Substitutions in a nanobody modelled against lysine N-acyltransferase MbtK

Target, lysine N-acyltransferase MbtK from Pseudonocardia (possibly a single domain): MTVGRTGPALGLRPPLPRSTGAWTFRTAQPVTPDLDLVHAWMNDPDVARFWDQAWSREAWREELSAQLADGPAHPCIVERGGLPFAYLELYWSAQHAIAAHYPARDGDVGVHIALGDPAARGAGRGSALLRDTARGVCAVTPGCTRVFAEPDAGNRAARGAFGRAGFHELGEIELAHKRAALVVHTTDPAEVAALRREVVTHPR

Starting nanobody (VHH), numbered sequentially along the chain: QVQLVESGGGLVQPGRSLRLSCAASGYTLRRKAMAWYRQAPGKQRELVASITRTYYLKYADSVKGRFTISRDNGKNTVYLQMNSLKPEDTAVYYCNVLSDSYWGQGTQVTVSS

Every structure and binding outcome described here was predicted, and none came from an experiment.

1. The substitution T54I, in the nanobody's CDR2, ranked lower than the starting design, which remained the parent. It replaced a hydroxyl with a larger hydrocarbon branch. Neither sequence could be placed reliably on the target, so no contact explained the difference.

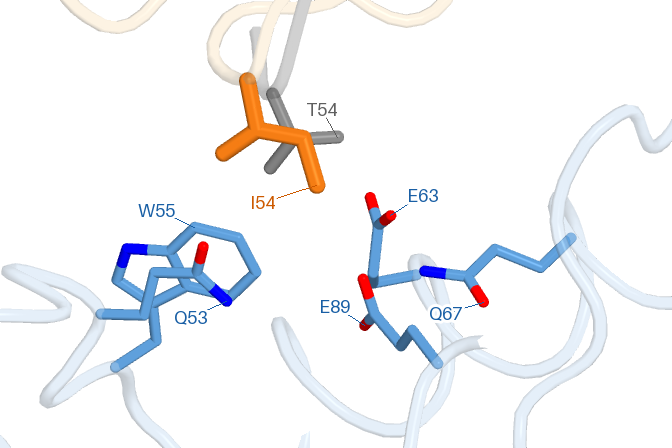
Nanobody T54I near target Q53, W55 and E63, with the old side chain in gray, the new one in orange and target residues in blue. Only one of the repeated predictions is pictured each time, with dashes for its possible hydrogen bonds; only those that persist from model to model count as bonds in the text.

2. K58R, also in CDR2, ranked about level with the parent and was not kept. The positive charge was conserved, and the position of the nanobody stayed uncertain.

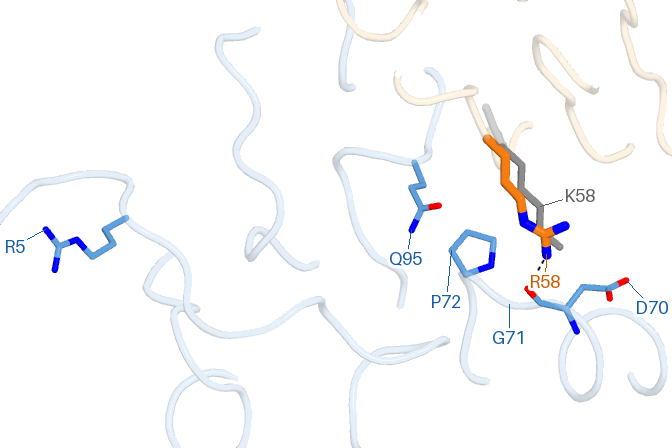
K58R with target D70, G71, P72 and Q95.

3. Y56S was disfavored by the calculation. It reduced a CDR2 aromatic side chain to a small polar one, but with no dependable pose for either sequence, the cost could not be traced to a contact.

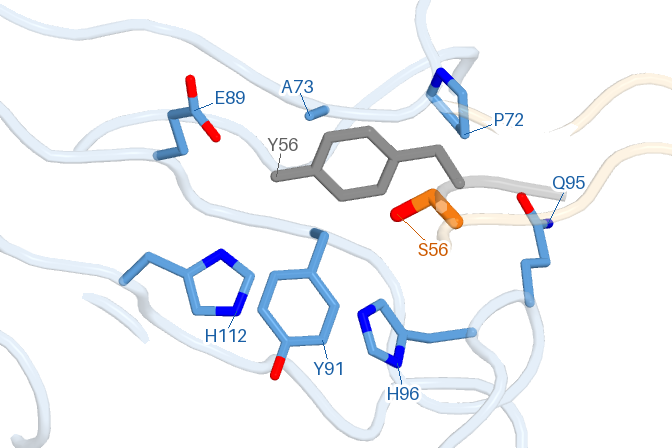
Y56S with target P72, A73, E89, Y91, H96 and H112.

4. The CDR2 variant R53G/Y55P/L57Q was inferior by the score. Glycine and proline can both alter a loop's shape, but the binding mode remained unresolved and the three effects could not be separated.

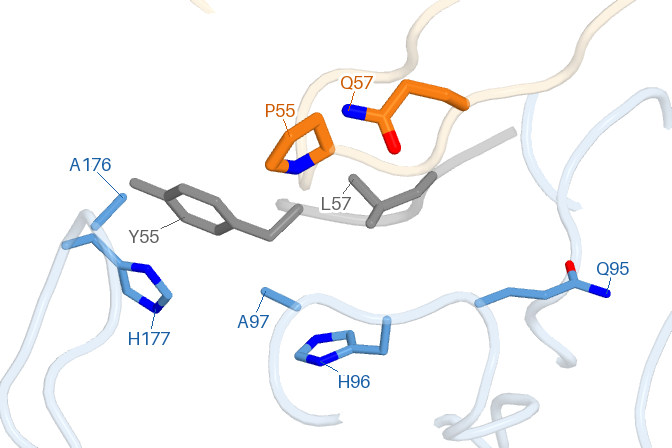
Y55P and L57Q near target Q95, H96, A97 and H177.

5. With Y55L, the modelled interaction became stronger, and this variant became the parent. A well-defined pose appeared for the first time. Nanobody L55 packed against target H96, A97, L175 and H177, and its backbone formed a hydrogen bond with that of target A97. Leucine probably fitted this site better than the longer, more rigid tyrosine. The rest of CDR2 also engaged, with R53 lying against target W55 and K58 forming a salt bridge with target D70.

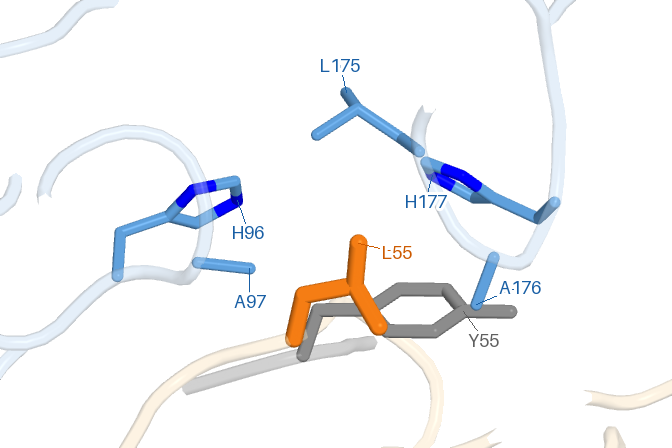
Y55L among target H96, A97, L175, A176 and H177.

6. Y56S, now tested alongside L55, again ranked lower. In the parent, nanobody Y56 packed against target P72, A73, Y91, H96 and H112 and made hydrogen bonds to target E89 and H112. With serine, the complex was no longer predicted with confidence. Serine retains a hydroxyl, but was presumably too short to fill the site or reach these polar partners.

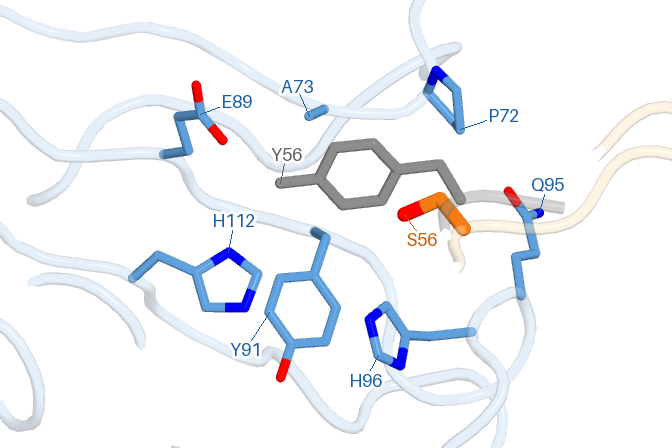
Y56S beside target P72, E89, Y91, H96 and H112.

7. Y56L/L57F was expected to hurt binding and was discarded. Nanobody L56 kept most of the tyrosine's packing and touched target Q95, but lost the hydrogen bonds to target E89 and H112. F57 retained the main-chain pairing with target Q95, while losing a second hydrogen bond to it and the packing on target Q95 and H96. The pose moved, bringing nanobody R31, R53 and T54 against target D52, Q53 and H112, respectively. These gains apparently did not offset the losses.

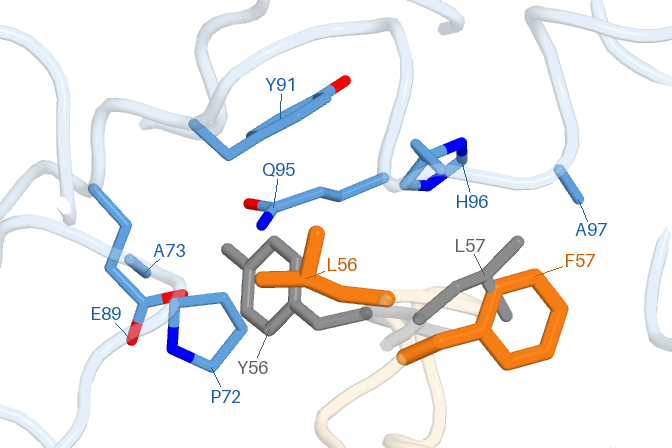
Y56L and L57F with target P72, E89, Y91, Q95 and H96.

8. R53L/T54L/L55K/L57G ranked far below the parent. The defined pose disappeared, including the hydrogen bond from the nanobody T54 backbone to target H96 and the contacts of L57 with target Q95 and H96. Placing a charge in the site occupied by L55 and removing the side chain at 57 were both plausible causes, though neither was tested alone.

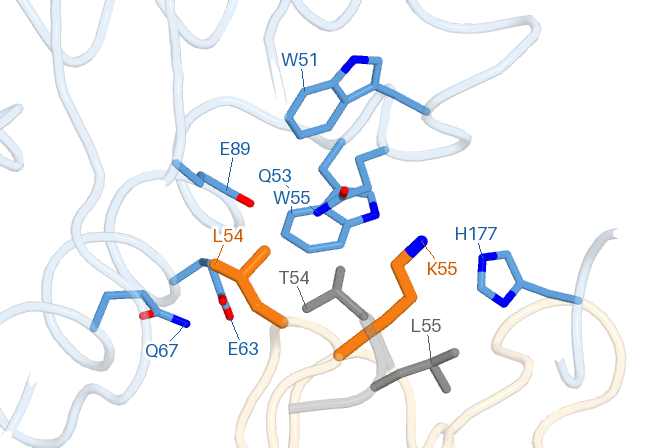
L55K and T54L with target Q53, W55, E63 and H177.

9. R53S/L55F/Y56Q/K58S was strongly disfavored by the calculation and gave no reliable placement. It removed the arginine lying on target W55, the tyrosine bonded to target E89 and the lysine paired with target D70, while returning an aromatic ring to position 55. Any of these changes could have contributed.

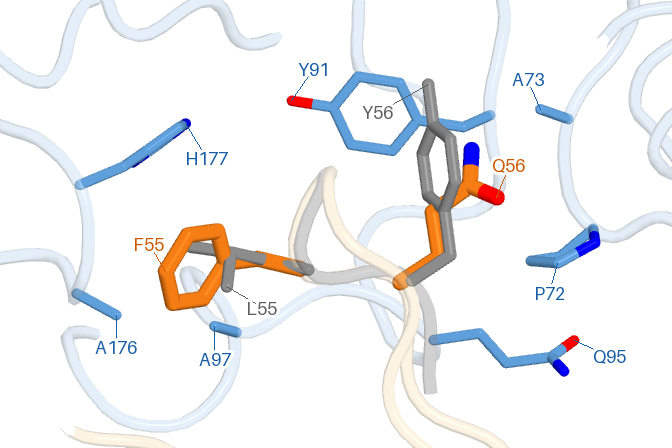
Y56Q and L55F, superimposed on the parent's pose, near target P72, Y91, A97 and H177.

10. T54V/L55Y made the modelled interaction much weaker. The variant restored the starting tyrosine and, like the starting design, lacked a convincing pose. This agreed with a preference for leucine beside target A97 and L175, although the loss of the nanobody T54 hydroxyl may have added to the penalty.

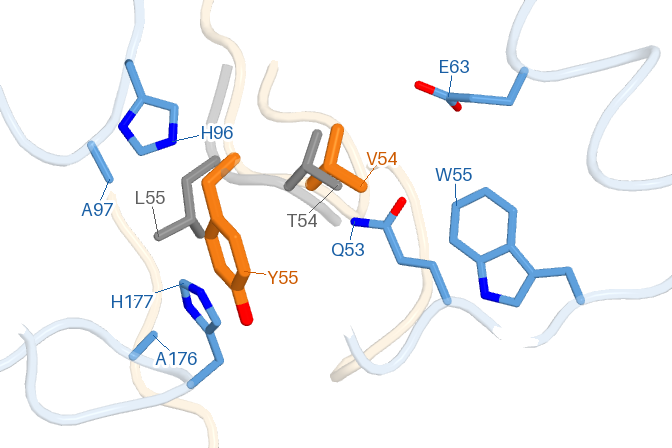
L55Y and T54V near target W55, H96, A97 and H177.

11. T54L/L55F/Y56L was far inferior by the score, and its orientation on the target was uncertain. Leucine at 56 had still allowed a pose in variant 7, which suggested that the bulkier residues at 54 or 55 played a part. Hydrophobic character alone did not seem to satisfy this stretch of CDR2.

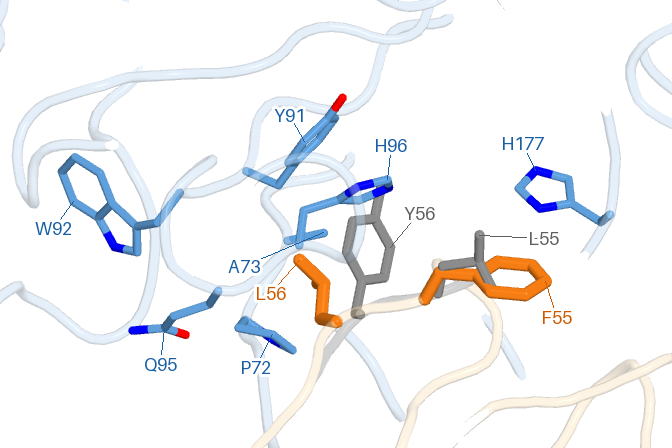
Y56L and L55F with target P72, Y91, H96 and H177.

12. The CDR1 variant R30K/A33D was favored by the calculation and became the parent. Nanobody R30 had formed a salt bridge with target D52. K30 only grazed that residue, and neighboring R31 took over the bridge, while D33 made no persistent target contact. Framework N73 gained packing against target A176. In this model, nanobody R53 also paired with target E63, and T54 lay against target W55. The benefit may have come from a small adjustment across the interface, and could not be assigned to either substitution.

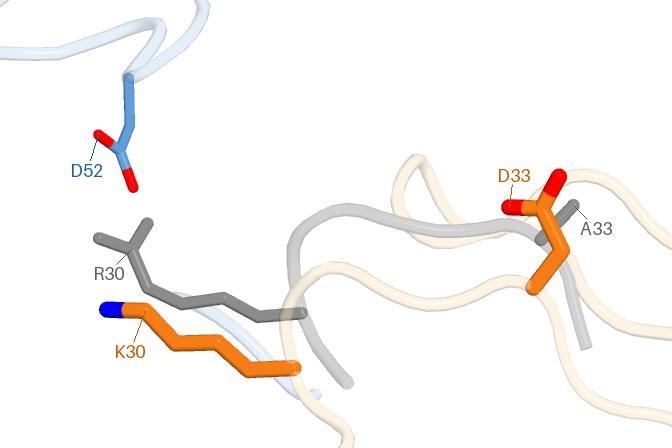
R30K and A33D shown with target D52.

13. For R53V/T54Q/Y56D/L57H, the modelled interaction was far weaker and no trustworthy pose remained. Valine could not reproduce the salt bridge from nanobody R53 to target E63. Aspartate at 56 removed the aromatic ring and would have placed a negative charge in the site bordered by target E89. Both were likely liabilities, but the changes at 54 and 57 could also have mattered.

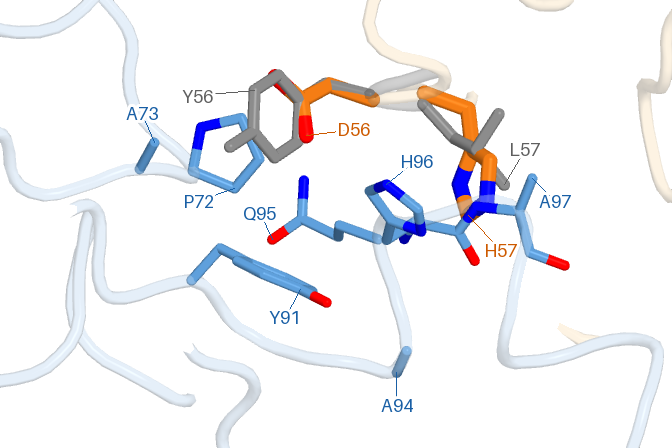
Y56D and L57H, overlaid on the parent's pose, with target P72, Y91, Q95 and H96.

14. L29I/R31N/R53K/S101N ranked higher and was carried forward. Nanobody K53 preserved both the packing on target W55 and the salt bridge with target E63, as suits another long, positively charged side chain. N31 gave up the bridge to target D52 and made a hydrogen bond to target W55, while K30 now paired with target D52. Position 29 in CDR1 and position 101 in CDR3 had no lasting contacts before or after, and Y56 lost its hydrogen bond to target H112. These exchanges offered no clear explanation for the gain.

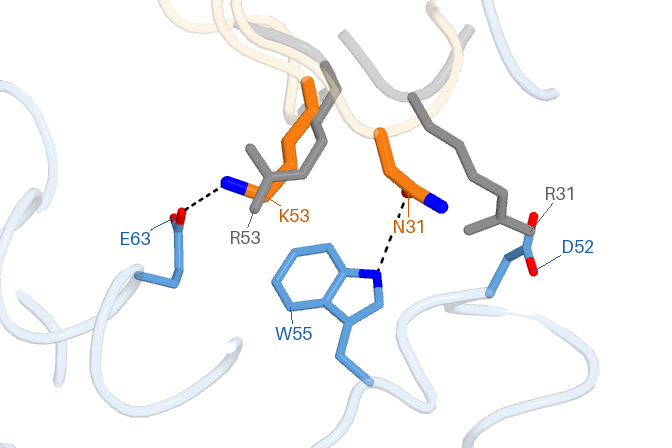
R53K and R31N beside target D52, W55 and E63.

15. K30Y/T54Y/L55Y/K58H was expected to hurt binding severely. The nanobody could no longer be positioned with confidence. The variant removed the lysines paired with target D52 and D70 and put two large rings side by side at 54 and 55. Lost charge pairing and crowding were both reasonable explanations, and the result again matched the poor showing of tyrosine at 55.

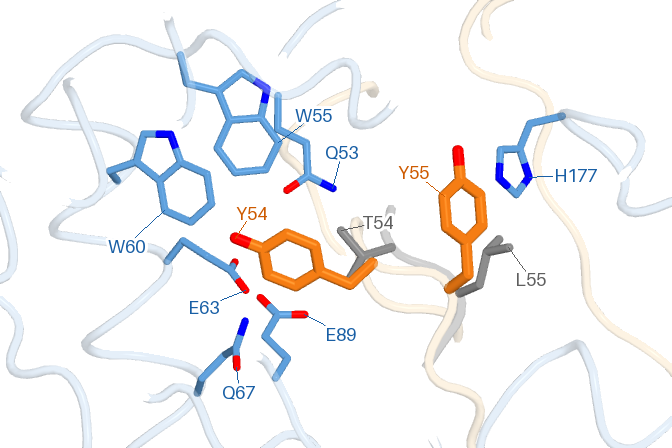
L55Y and T54Y near target Q53, W55, E63 and H177.

16. N31G/L57I/L98P was superior by the score and replaced the parent. Nanobody I57 kept both hydrogen bonds to target Q95 and extended its packing from target Q95 and H96 to A97. Framework S70 gained contact with target P203. G31 lost the hydrogen bond to target W55, and K58 lost its salt bridge, although it still lay against target D70 and bonded to its backbone. CDR3 position 98 had no stable contact as either residue. Isoleucine, which branches close to the backbone, may have fitted the surface better, but its contribution was not isolated.

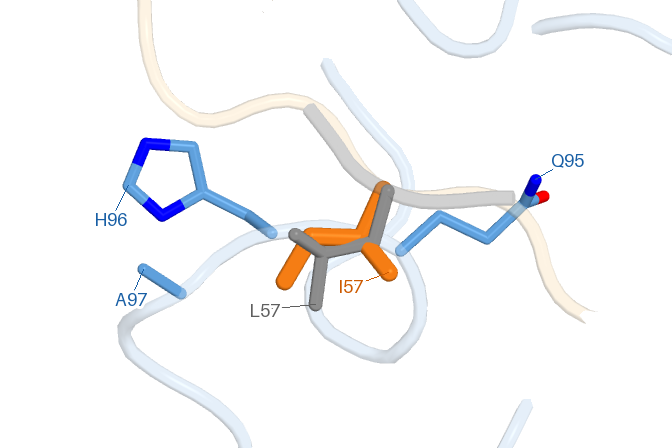
L57I against target Q95, H96 and A97.

17. T54Y/Y56F/I57L/K58V ranked much lower, although it retained a defined pose. Nanobody F56 kept the ring's packing but lacked the hydroxyl that bonded to target E89. L57 lost the contact with target A97 and one hydrogen bond to target Q95, and V58 no longer engaged target D70. Y54 stayed on target W55 and added packing on target E63 and a backbone hydrogen bond to target H96. The losses at 56 to 58 probably outweighed those additions.

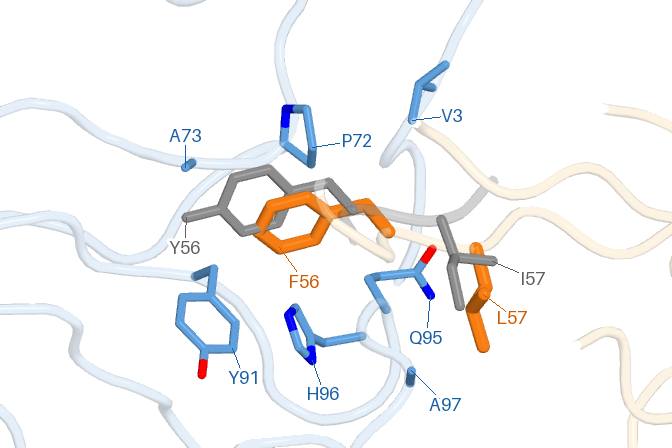
Y56F and I57L with target P72, Y91, Q95, H96 and A97.

18. I57A weakened the modelled interaction and was not retained. Alanine preserved both hydrogen bonds from the nanobody backbone to target Q95, but lost the packing on target Q95, H96 and A97. This single substitution indicated that the side chain at 57 contributed beyond the backbone pairing.

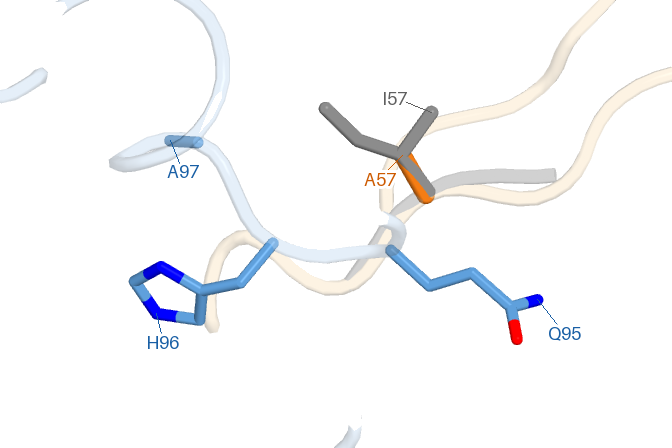
I57A beside target Q95, H96 and A97.

The best design was variant 16, which ranked far above the start and had a confidently predicted interface. It carried L29I/R30K/R31G/A33D/R53K/Y55L/L57I/L98P/S101N.

Final nanobody: QVQLVESGGGLVQPGRSLRLSCAASGYTIKGKDMAWYRQAPGKQRELVASITKTLYIKYADSVKGRFTISRDNGKNTVYLQMNSLKPEDTAVYYCNVPSDNYWGQGTQVTVSS

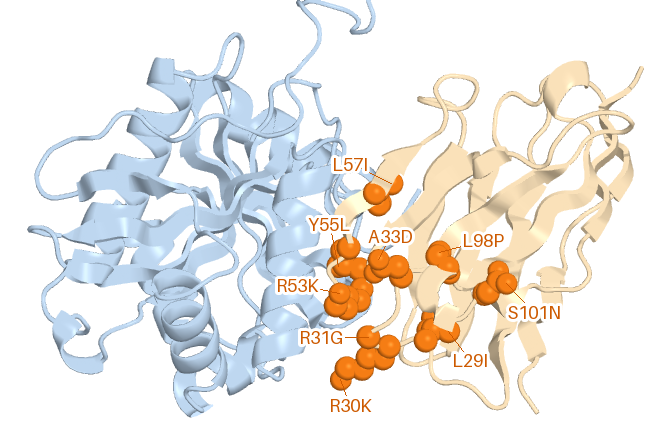
The whole final complex, with the target in pale blue, the nanobody in pale orange and side chains that differ from the start as orange spheres.

For this target, the predictions favored an interface carried by CDR2 positions 53 to 58, with the backbones of nanobody residues 55 and 57 paired to target A97 and Q95. Position 55 was best served by leucine, packed among target H96, A97, L175 and H177. Position 56 favored tyrosine, with its ring against target P72, A73, Y91 and H96 and its hydroxyl available to target E89. Position 57 favored a branched aliphatic residue, isoleucine in the best design, covering target Q95 to A97.

Around this core, the favored designs had lysine or arginine at 53 for target W55 and E63, threonine at 54, lysine at 58 beside target D70, and a basic CDR1 residue for target D52. Framework S70 rested on target P203, while R71 and N73 met target A176, the latter also through a backbone hydrogen bond. These framework positions were never varied, and CDR3 made no steady contact in the final model.

The clearest choices to avoid, according to the predictions, were tyrosine at 55, serine at 56 and alanine at 57. Variants with phenylalanine or lysine at 55, other replacements at 56, or replacements of T54 in the bound pose also ranked lower, but each carried several substitutions, so those individual preferences remained less certain.